Client: A phenylalanine on a helix of my target, carboxymuconolactone decarboxylase, faces a cluster of phenylalanines from my nanobody.

The target sequence is: MTLVGGNSRQKGTKKPFRLKEPRLAPLTEAQWSEEQIKLLAPFKDEDGKVLNVIATLARHPKLFEHFMTFALYILQEQTLPARDREILILRIGWLCQAEYEFGQHTLAGKSVGLTDEEILRITKGPDEPGWSAFDAALIRAVDEFYYDAIISDATWKVLSERYNEHQLMDVIFTVGDYNLVSWALNSCGVQLEKGVPGFPEGSKK

The starting binder is: QLQLVESGGGLVQAGGSMRLSCAASRNTPNYFVGWHRQAPGKQRELVAKIFGIFTFYADSVKGRFTISRDNTKNTVYLQMNSLKVEDTAVYYCAANEFFNFNEYWGQGTQVTVSS

Predicted structure:
């Protein structure tokens, strides 16, 4: 095996390409079909606006409906503590350089107790001082999924001391879901809404 | 500030039916709205919740309970059929935003299922 720890492809290479404007623009409400009106109605905020990622994915209503069933499980019904879920999502969003995902989940992470210091620390990785052994293992699991496409025995052991089988599976599918979402965000060129933060100031990648 | 008011609780015989209502003080288009319950001596548990066309049910109530929403009345309903003594609990309406996870809770309504 020529790759251990899963990060040799990205070492010392040039900055990855990222779109500065949408390739697939978020739908405006005037563009919604009858099907899209029904699907998007619950995603409207109090001002009647829909998140750019939602308005982009709804371009494909059948895919949107099926995918959102799974995505809503991951966000609302899964077995992980909400804080742990947001750590996983923020780390995979960082590794994928999906600024939209990271920015939106900075807001979500804060709402479930993550501090600005912890969010910055997520961008530094599992060996950064300040993590508990368990939180470092959460971050390391994401890195192993991203680079190796498998979680190591050592990381699995640490997580399984606290997590049951359903929680271990939810780690896998949370990271996988947001890796998939990162591909969609980056490839469609989904841009952050006005006022949503990007990557934190102290982060360097 | 969102306020949630439950109604429709009370006493019912096992095998019977009851409908709970949760009225919201304002429109909640971007919220999950649903029901949790707490039996004496037990932890509060999710019963059902709704978000647009998406519904979620605890395994213990699937097939017996139905959640629905009337956006014109800012009200969410829980239709409870084939009630069992173990369904006896205080039922709380709860809402949270789709993305920001801020939670709002009603004061609860007692449901008592007699044998």
């Amino acid at each position: 095996m020529t790759l251990v720890g899963g990060n040799s492809r990205q070492k010392g290479t040039k900055k990855p390409f990222r779109l500065k404007e949408p390739r697939l623009a978020p739908l405006t409400e005037a563009q919604w079909s009858e099907e899209q009106i029904k699907l998007l109605a619950p995603f409207k905020d109090e001002d009647g606006k829909v998140l750019n990622v939602i308005a982009t994915l709804a371009r494909h209503p059948k895919l949107f409906e099926h995918f959102m069933t799974f995505a809503l499980y991951i966000l609302q019904e899964q077995t992980l503590p909400a804080r742990d879920r947001e750590i996983l999502i923020l780390r995979i969003g960082w590794l994928c350089q999906a600024e939209y995902e990271f920015g939106q989940h900075t807001l979500a992470g804060k709402s479930v107790g993550l501090t600005d210091e912890e969010i910055l620390r997520i961008t530094k990785g599992p060996d950064e001082p300040g993590w508990s052994a368990f939180d470092a293992a959460l971050i390391r699991a994401v890195d192993e999924f991203y680079y190796d496409a498998i979680i190591s025995d050592a990381t699995w052991k640490v997580l399984s001391e606290r997590y049951n089988e359903h929680q271990l599976m939810d780690v896998i599918f949370t990271v996988g879901d947001y890796n998939l979402v990162s591909w969609a965000l980056n490839s469609c060129g989904v841009q952050l809404e006005k006022g949503v933060p990007g990557f934190p100031e102290g982060s360097k990648k | 500030q969102l306020q949630l008011v439950e109604s429709g609780g009370g006493l019912v015989q096992a095998g019977g039916s009851m409908r709970l209502s949760c009225a919201a003080s304002r429109n909640t288009p971007n919220y999950f709205v649903g029901w949790h319950r707490q039996a004496p001596g037990k932890q509060r548990e999710l019963v059902a919740k709704i978000f647009g066309i998406f519904t979620f049910y605890a395994d213990s109530v699937k097939g017996r309970f139905t959640i629905s929403r009337d956006n014109t009345k800012n009200t969410v309903y829980l239709q409870m059929n084939s009630l069992k003594v173990e369904d006896t609990a205080v039922y709380y309406c709860a809402a949270n935003e789709f993305f920001n996870f801020n939670e709002y809770w009603g004061q609860g309504t007692q449901v008592t299922v007699s044998s």

Consultant: That is target Phe43, which lies with Met68, Leu72 and Leu75 in a hydrophobic patch flanked by acidic residues. Every structure and binding effect here is predicted, and none is measured. Numbering is sequential along each chain and follows no antibody scheme. Each variant is built on and compared with the best binder so far, the working design.

Client: What does Tyr31→Phe in CDR1 do?

Consultant: It is predicted to be neutral, so the working design stays. The tyrosine only grazes target Glu46, and phenylalanine has no steady partner, which suggests the hydroxyl adds little. Binder Phe51 also loses contact with target Leu72.

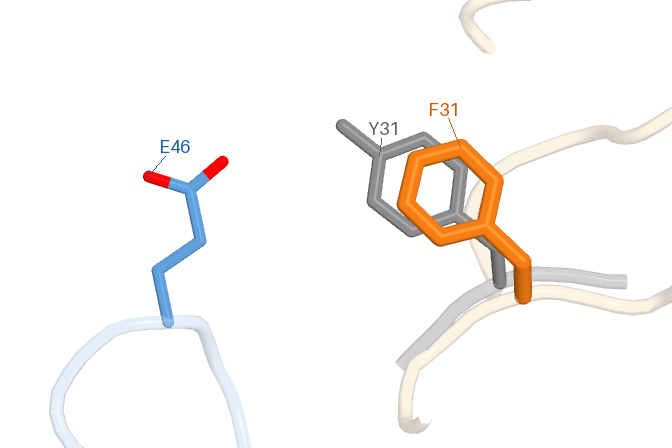
Tyr31→Phe beside target Glu46, with the old side chain gray, the new one orange and the target blue. Each close-up shows one of several predicted models, with close polar atoms joined by dashes; the text follows the consensus of the predictions, so the two can differ.

Client: And Phe98→Arg in CDR3?

Consultant: Predicted affinity falls, and Phe98 stays. Its ring lies against target Phe43, Leu72 and Leu75, while its backbone hydrogen-bonds to Gln76. The variant has no reliable pose, but burying a charge among those nonpolar residues is probably costly.

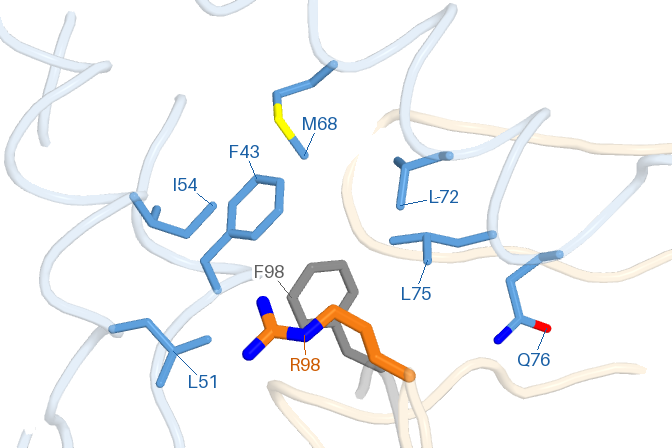
Phe98→Arg among target Phe43, Leu72, Leu75 and Gln76.

Client: What about Asn30→Val in CDR1?

Consultant: That is predicted to impair binding and is dropped. Asparagine rests on target Lys44 and Asp45, in a charged loop. Branched, nonpolar valine may suit that loop poorly, though its contacts are uncertain.

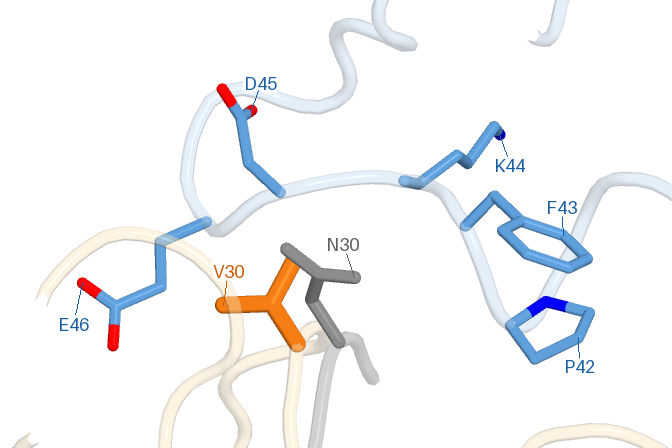
Asn30→Val, overlaid on the earlier design's pose, near target Lys44 and Asp45.

Client: How does Phe54→Ile in CDR2 fare?

Consultant: It is predicted to destabilize the complex, so Phe54 remains. The ring spans target Phe43, Met68, Thr69 and Leu72. The variant cannot be placed with confidence, but isoleucine probably covers less of that surface.

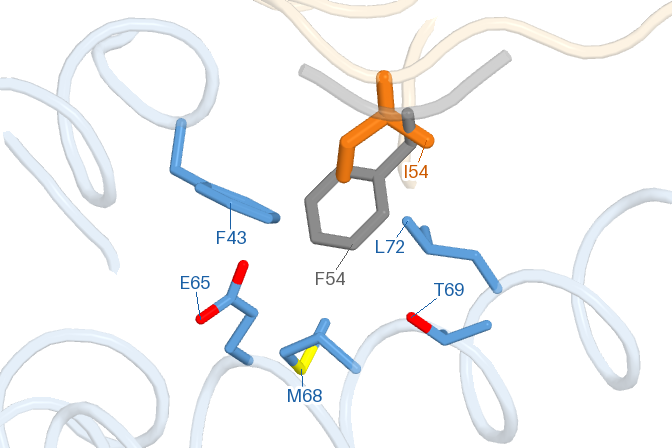
Phe54→Ile with target Phe43, Met68, Thr69 and Leu72.

Client: What happens with Phe32→Ser in CDR1?

Consultant: Predicted affinity is about the same, and Phe32 is kept. Its ring contacts target Leu72 and Gln76. With no dependable pose for the variant, the contacts cannot explain why so small a substitute is tolerated.

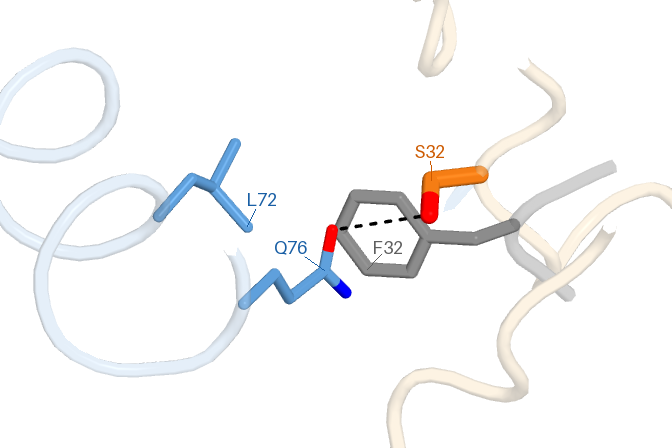
Phe32→Ser beside target Leu72 and Gln76.

Client: And Phe56→Lys in CDR2?

Consultant: The replacement is predicted to be neutral and is not adopted. Lysine keeps the contact with target Glu77 and adds a salt bridge to it. However, binder Lys49 loses its own bridge to Glu77, and binder Asn30 leaves target Lys44. One ion pair may simply replace another.

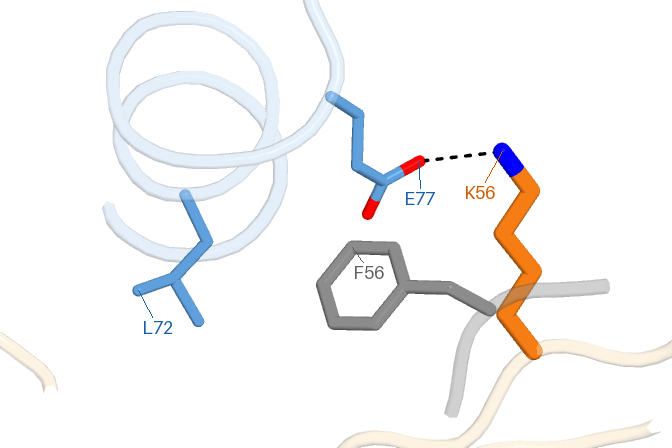
Phe56→Lys near target Leu72 and Glu77.

Client: What does Gly52→Ala do in the same loop?

Consultant: It is predicted to be deleterious, so glycine stays. Gly52 just brushes target Pro42, and the variant's pose is uncertain. The loop may need glycine's backbone freedom or lack room for a methyl group.

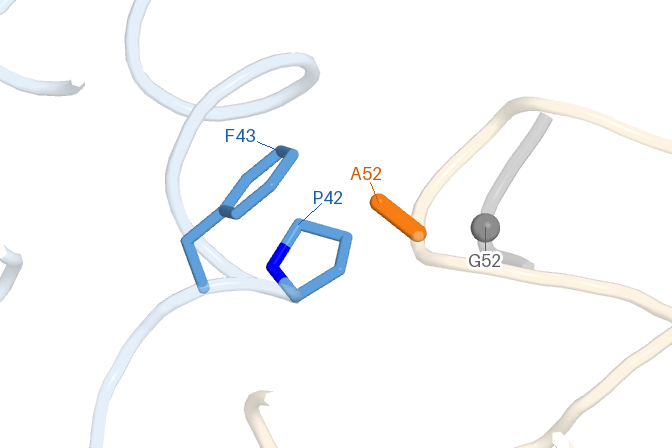
Gly52→Ala beside target Pro42 and Phe43.

Client: How about Glu97→Lys in CDR3?

Consultant: Predicted affinity rises, and this becomes the working design. Glutamate hardly reaches target Gln76, whereas lysine forms a salt bridge with target Glu46, a likely source of the gain. Nearby, binder Phe99 gains contact with target Leu75. The binder's backbone also gains a hydrogen bond from Phe101 to target Ser111 and loses one from Phe98 to target Gln76.

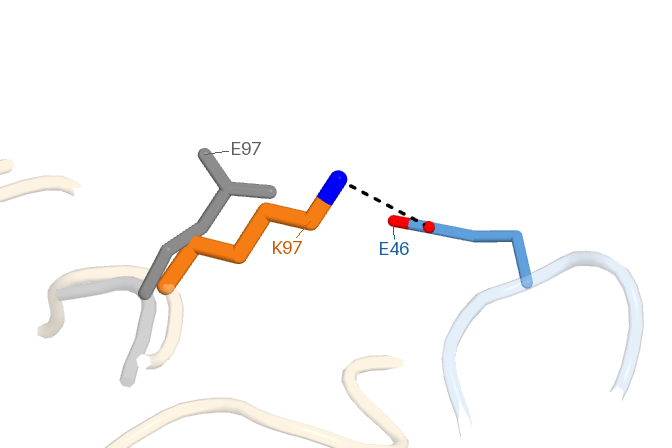
Glu97→Lys with target Glu46.

Client: And Lys49→Tyr in CDR2?

Consultant: This is predicted to stabilize the complex and is carried forward. Lysine has a hydrogen bond to target Gln76 and a salt bridge to Glu77. Tyrosine lies against both and hydrogen-bonds to Glu77, so its broad, flat side chain may fit better. The gain comes although binder Ile53, Phe54 and Phe101 lose contact with target Glu65, Thr69 and Gln76, respectively.

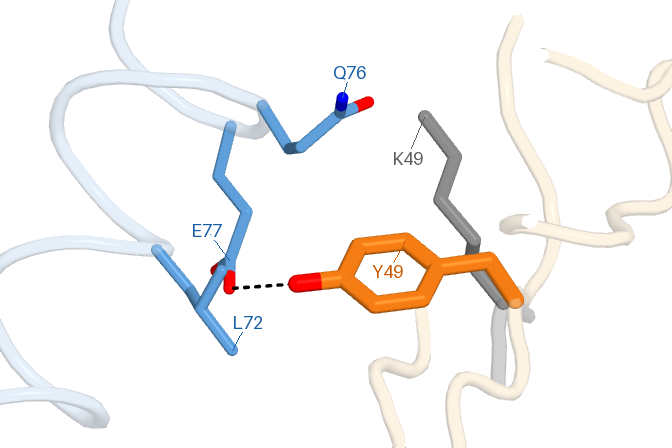
Lys49→Tyr near target Leu72, Gln76 and Glu77.

Client: What comes of Arg26→Tyr in CDR1?

Consultant: Predicted affinity hardly moves, and Arg26 stays. Its salt bridge to target Glu46 disappears, tyrosine finds no lasting contact, and binder Asn30 leaves target Lys44. The bridge may be dispensable because binder Lys97 also pairs with Glu46.

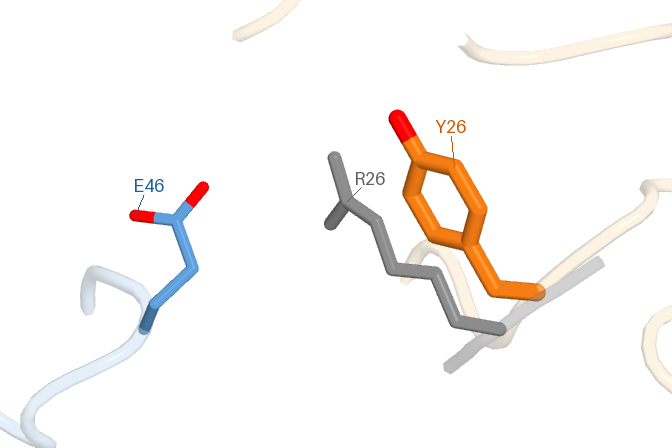
Arg26→Tyr with target Glu46.

Client: What does Phe54→Ile do in this working design?

Consultant: Again predicted affinity decreases, and the replacement is dropped. Phenylalanine touches target Phe43, Met68 and Leu72, while isoleucine reaches only Leu72. That supports the idea that the ring's breadth matters.

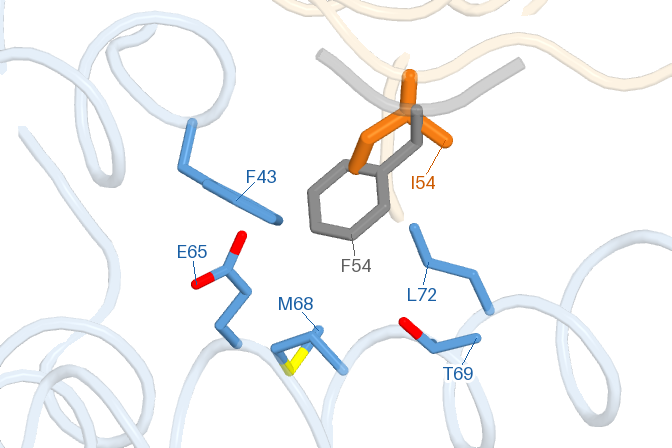
Phe54→Ile among target Phe43, Met68 and Leu72.

Client: And Asn30→Arg?

Consultant: It is predicted to be deleterious, so Asn30 remains. Asparagine here rests on target Lys44. Arginine touches Asp45 as well, and binder Ile53 regains target Glu65, so the contacts do not explain the decline.

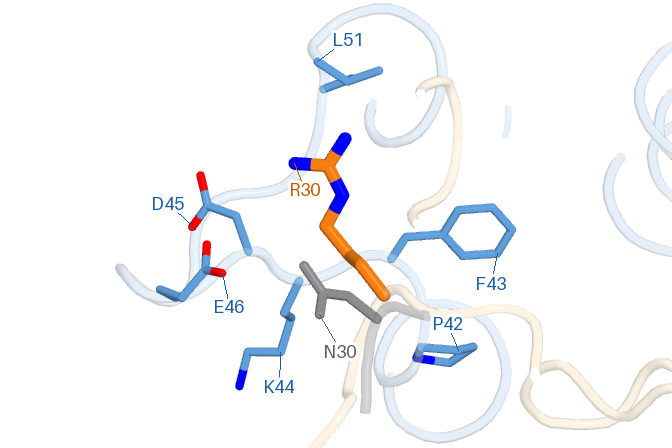
Asn30→Arg near target Lys44, Asp45 and Glu46.

Client: How does Tyr49→Arg compare?

Consultant: It is predicted to be neutral, and tyrosine is retained. Arginine likewise lies against target Gln76 and Glu77, with a hydrogen bond to the former's backbone and a salt bridge to the latter. Binder Ile53 and Phe54 regain target Glu65 and Thr69, respectively. A flat, hydrogen-bonding group may matter more here than charge.

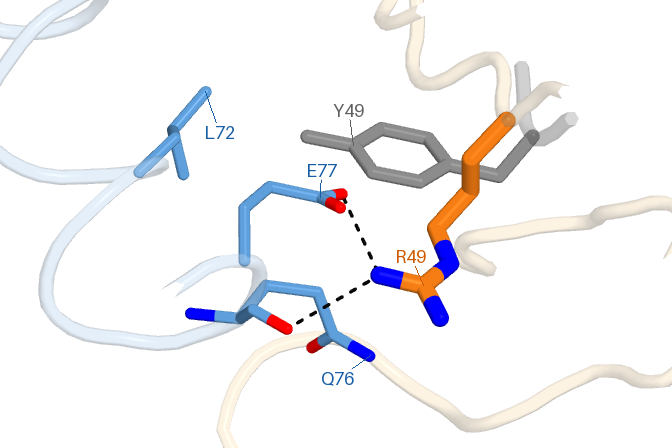
Tyr49→Arg beside target Leu72, Gln76 and Glu77.

Client: What about Phe101→Met in CDR3?

Consultant: That is predicted to impair binding, so Phe101 stays. The ring nestles among target Leu75, Arg85, Ala108 and Val112. Methionine keeps only Val112 and the backbone hydrogen bond to target Ser111, while binder Asn102 loses its Ser111 contact. A slender, flexible chain probably fills this space less well.

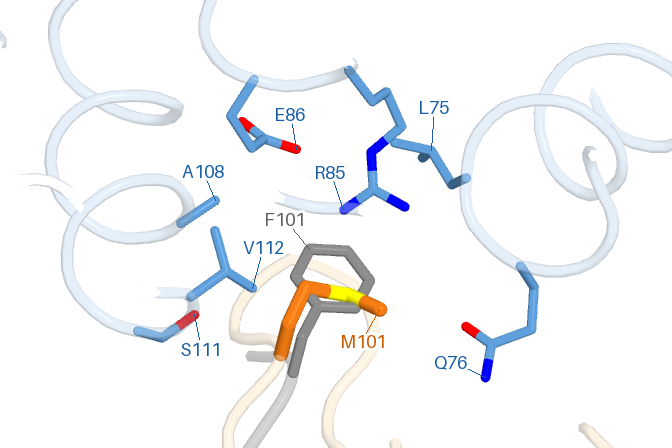
Phe101→Met among target Leu75, Arg85, Ala108, Ser111 and Val112.

Client: And Phe54→His?

Consultant: Predicted affinity falls, leaving the working design unchanged. Like isoleucine, histidine keeps target Leu72 but loses Phe43 and Met68. A smaller, more polar ring seems insufficient for this hydrophobic patch.

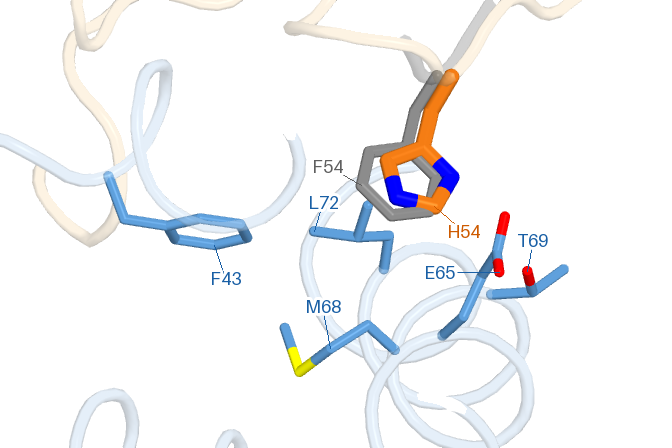
Phe54→His with target Phe43, Met68 and Leu72.

Client: What does Phe99→Leu in CDR3 do?

Consultant: Predicted affinity increases greatly, making this the working design. Phenylalanine contacts target Leu75, Gln104, His105 and Ala108, and leucine keeps only Leu75. Elsewhere, binder Ile53 gains target Leu39 and binder Phe98 gains Leu75, while binder Asn30 stops resting against target Lys44. The smaller residue may let its neighbors settle better, but the contacts alone do not account for so large a gain.

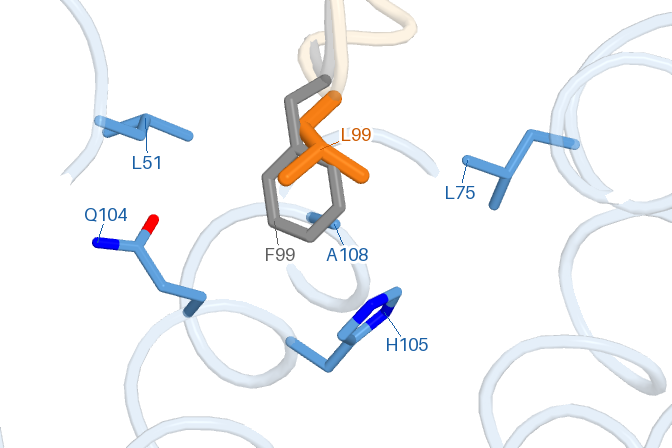
Phe99→Leu near target Leu75, Gln104, His105 and Ala108.

Client: How about Lys97→Asn?

Consultant: It is predicted to destabilize the complex severely, so Lys97 stays. The salt bridge to target Glu46 vanishes, and asparagine has no steady partner. Neighboring contacts shift too: binder Leu99 moves from target Leu75 to Leu51, which binder Phe98 loses, and the backbone bond to target Ser111 passes from binder Phe101 to Asn100. Since both glutamate and asparagine trail lysine, the positive charge probably helps anchor CDR3.

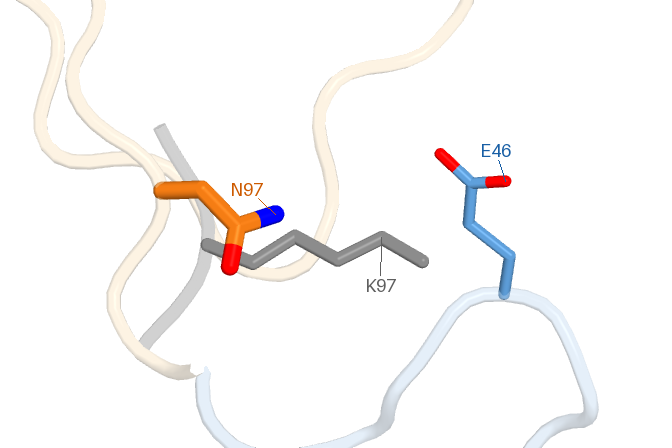
Lys97→Asn with target Glu46.

Client: And Asn30→Phe?

Consultant: Predicted affinity falls sharply, and the replacement is rejected. In this working design, asparagine hydrogen-bonds to the backbone of target Lys44. Phenylalanine lies against Lys44 and Asp45, but its ring cannot make that bond. Taken with valine and arginine, this suggests a preference for a small polar side chain.

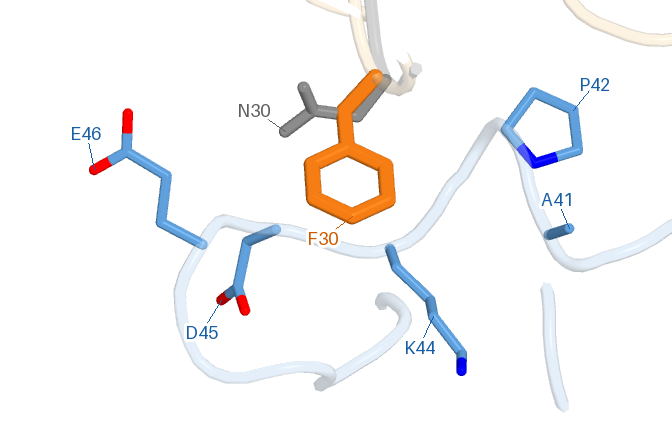
Asn30→Phe beside target Lys44, Asp45 and Glu46.

Client: Which design is best overall?

Consultant: The one carrying Lys49→Tyr/Glu97→Lys/Phe99→Leu. Its predicted affinity is far above that of the start, and its interface is modelled with confidence.

Its sequence is: QLQLVESGGGLVQAGGSMRLSCAASRNTPNYFVGWHRQAPGKQRELVAYIFGIFTFYADSVKGRFTISRDNTKNTVYLQMNSLKVEDTAVYYCAANKFLNFNEYWGQGTQVTVSS

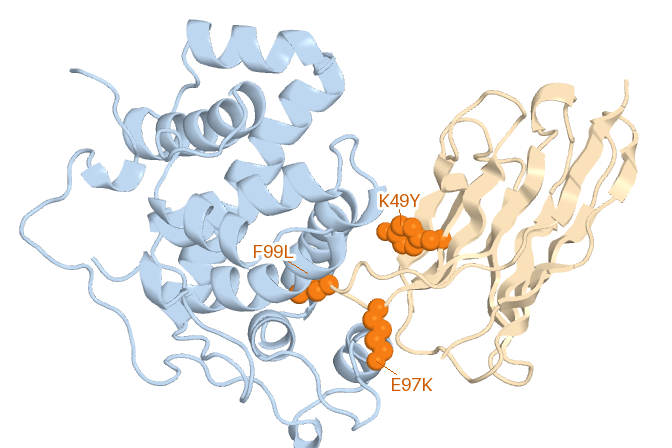
The whole final complex, with the target pale blue, the binder pale orange and the side chains from Lys49→Tyr/Glu97→Lys/Phe99→Leu as orange spheres.

Client: So what does this target want from a binder?

Consultant: The predictions favor an aromatic core, with binder Phe54 and Phe98 on the patch around target Phe43, and binder Phe101 between target Leu75 and Val112. At binder position 99, they prefer leucine to the bulkier phenylalanine.

Around that core, they favor lysine at binder position 97 facing target Glu46, tyrosine or arginine at 49 against target Gln76 and Glu77, asparagine at 30 beside target Lys44, and glycine at 52. Binder positions 26, 31, 32 and 56 appear more tolerant, though each is judged on a single replacement.

The changes to avoid in the binder, by these predictions, are smaller or charged substitutes for the core rings, bulky or nonpolar residues at 30, alanine at 52, and loss of the positive charge at 97.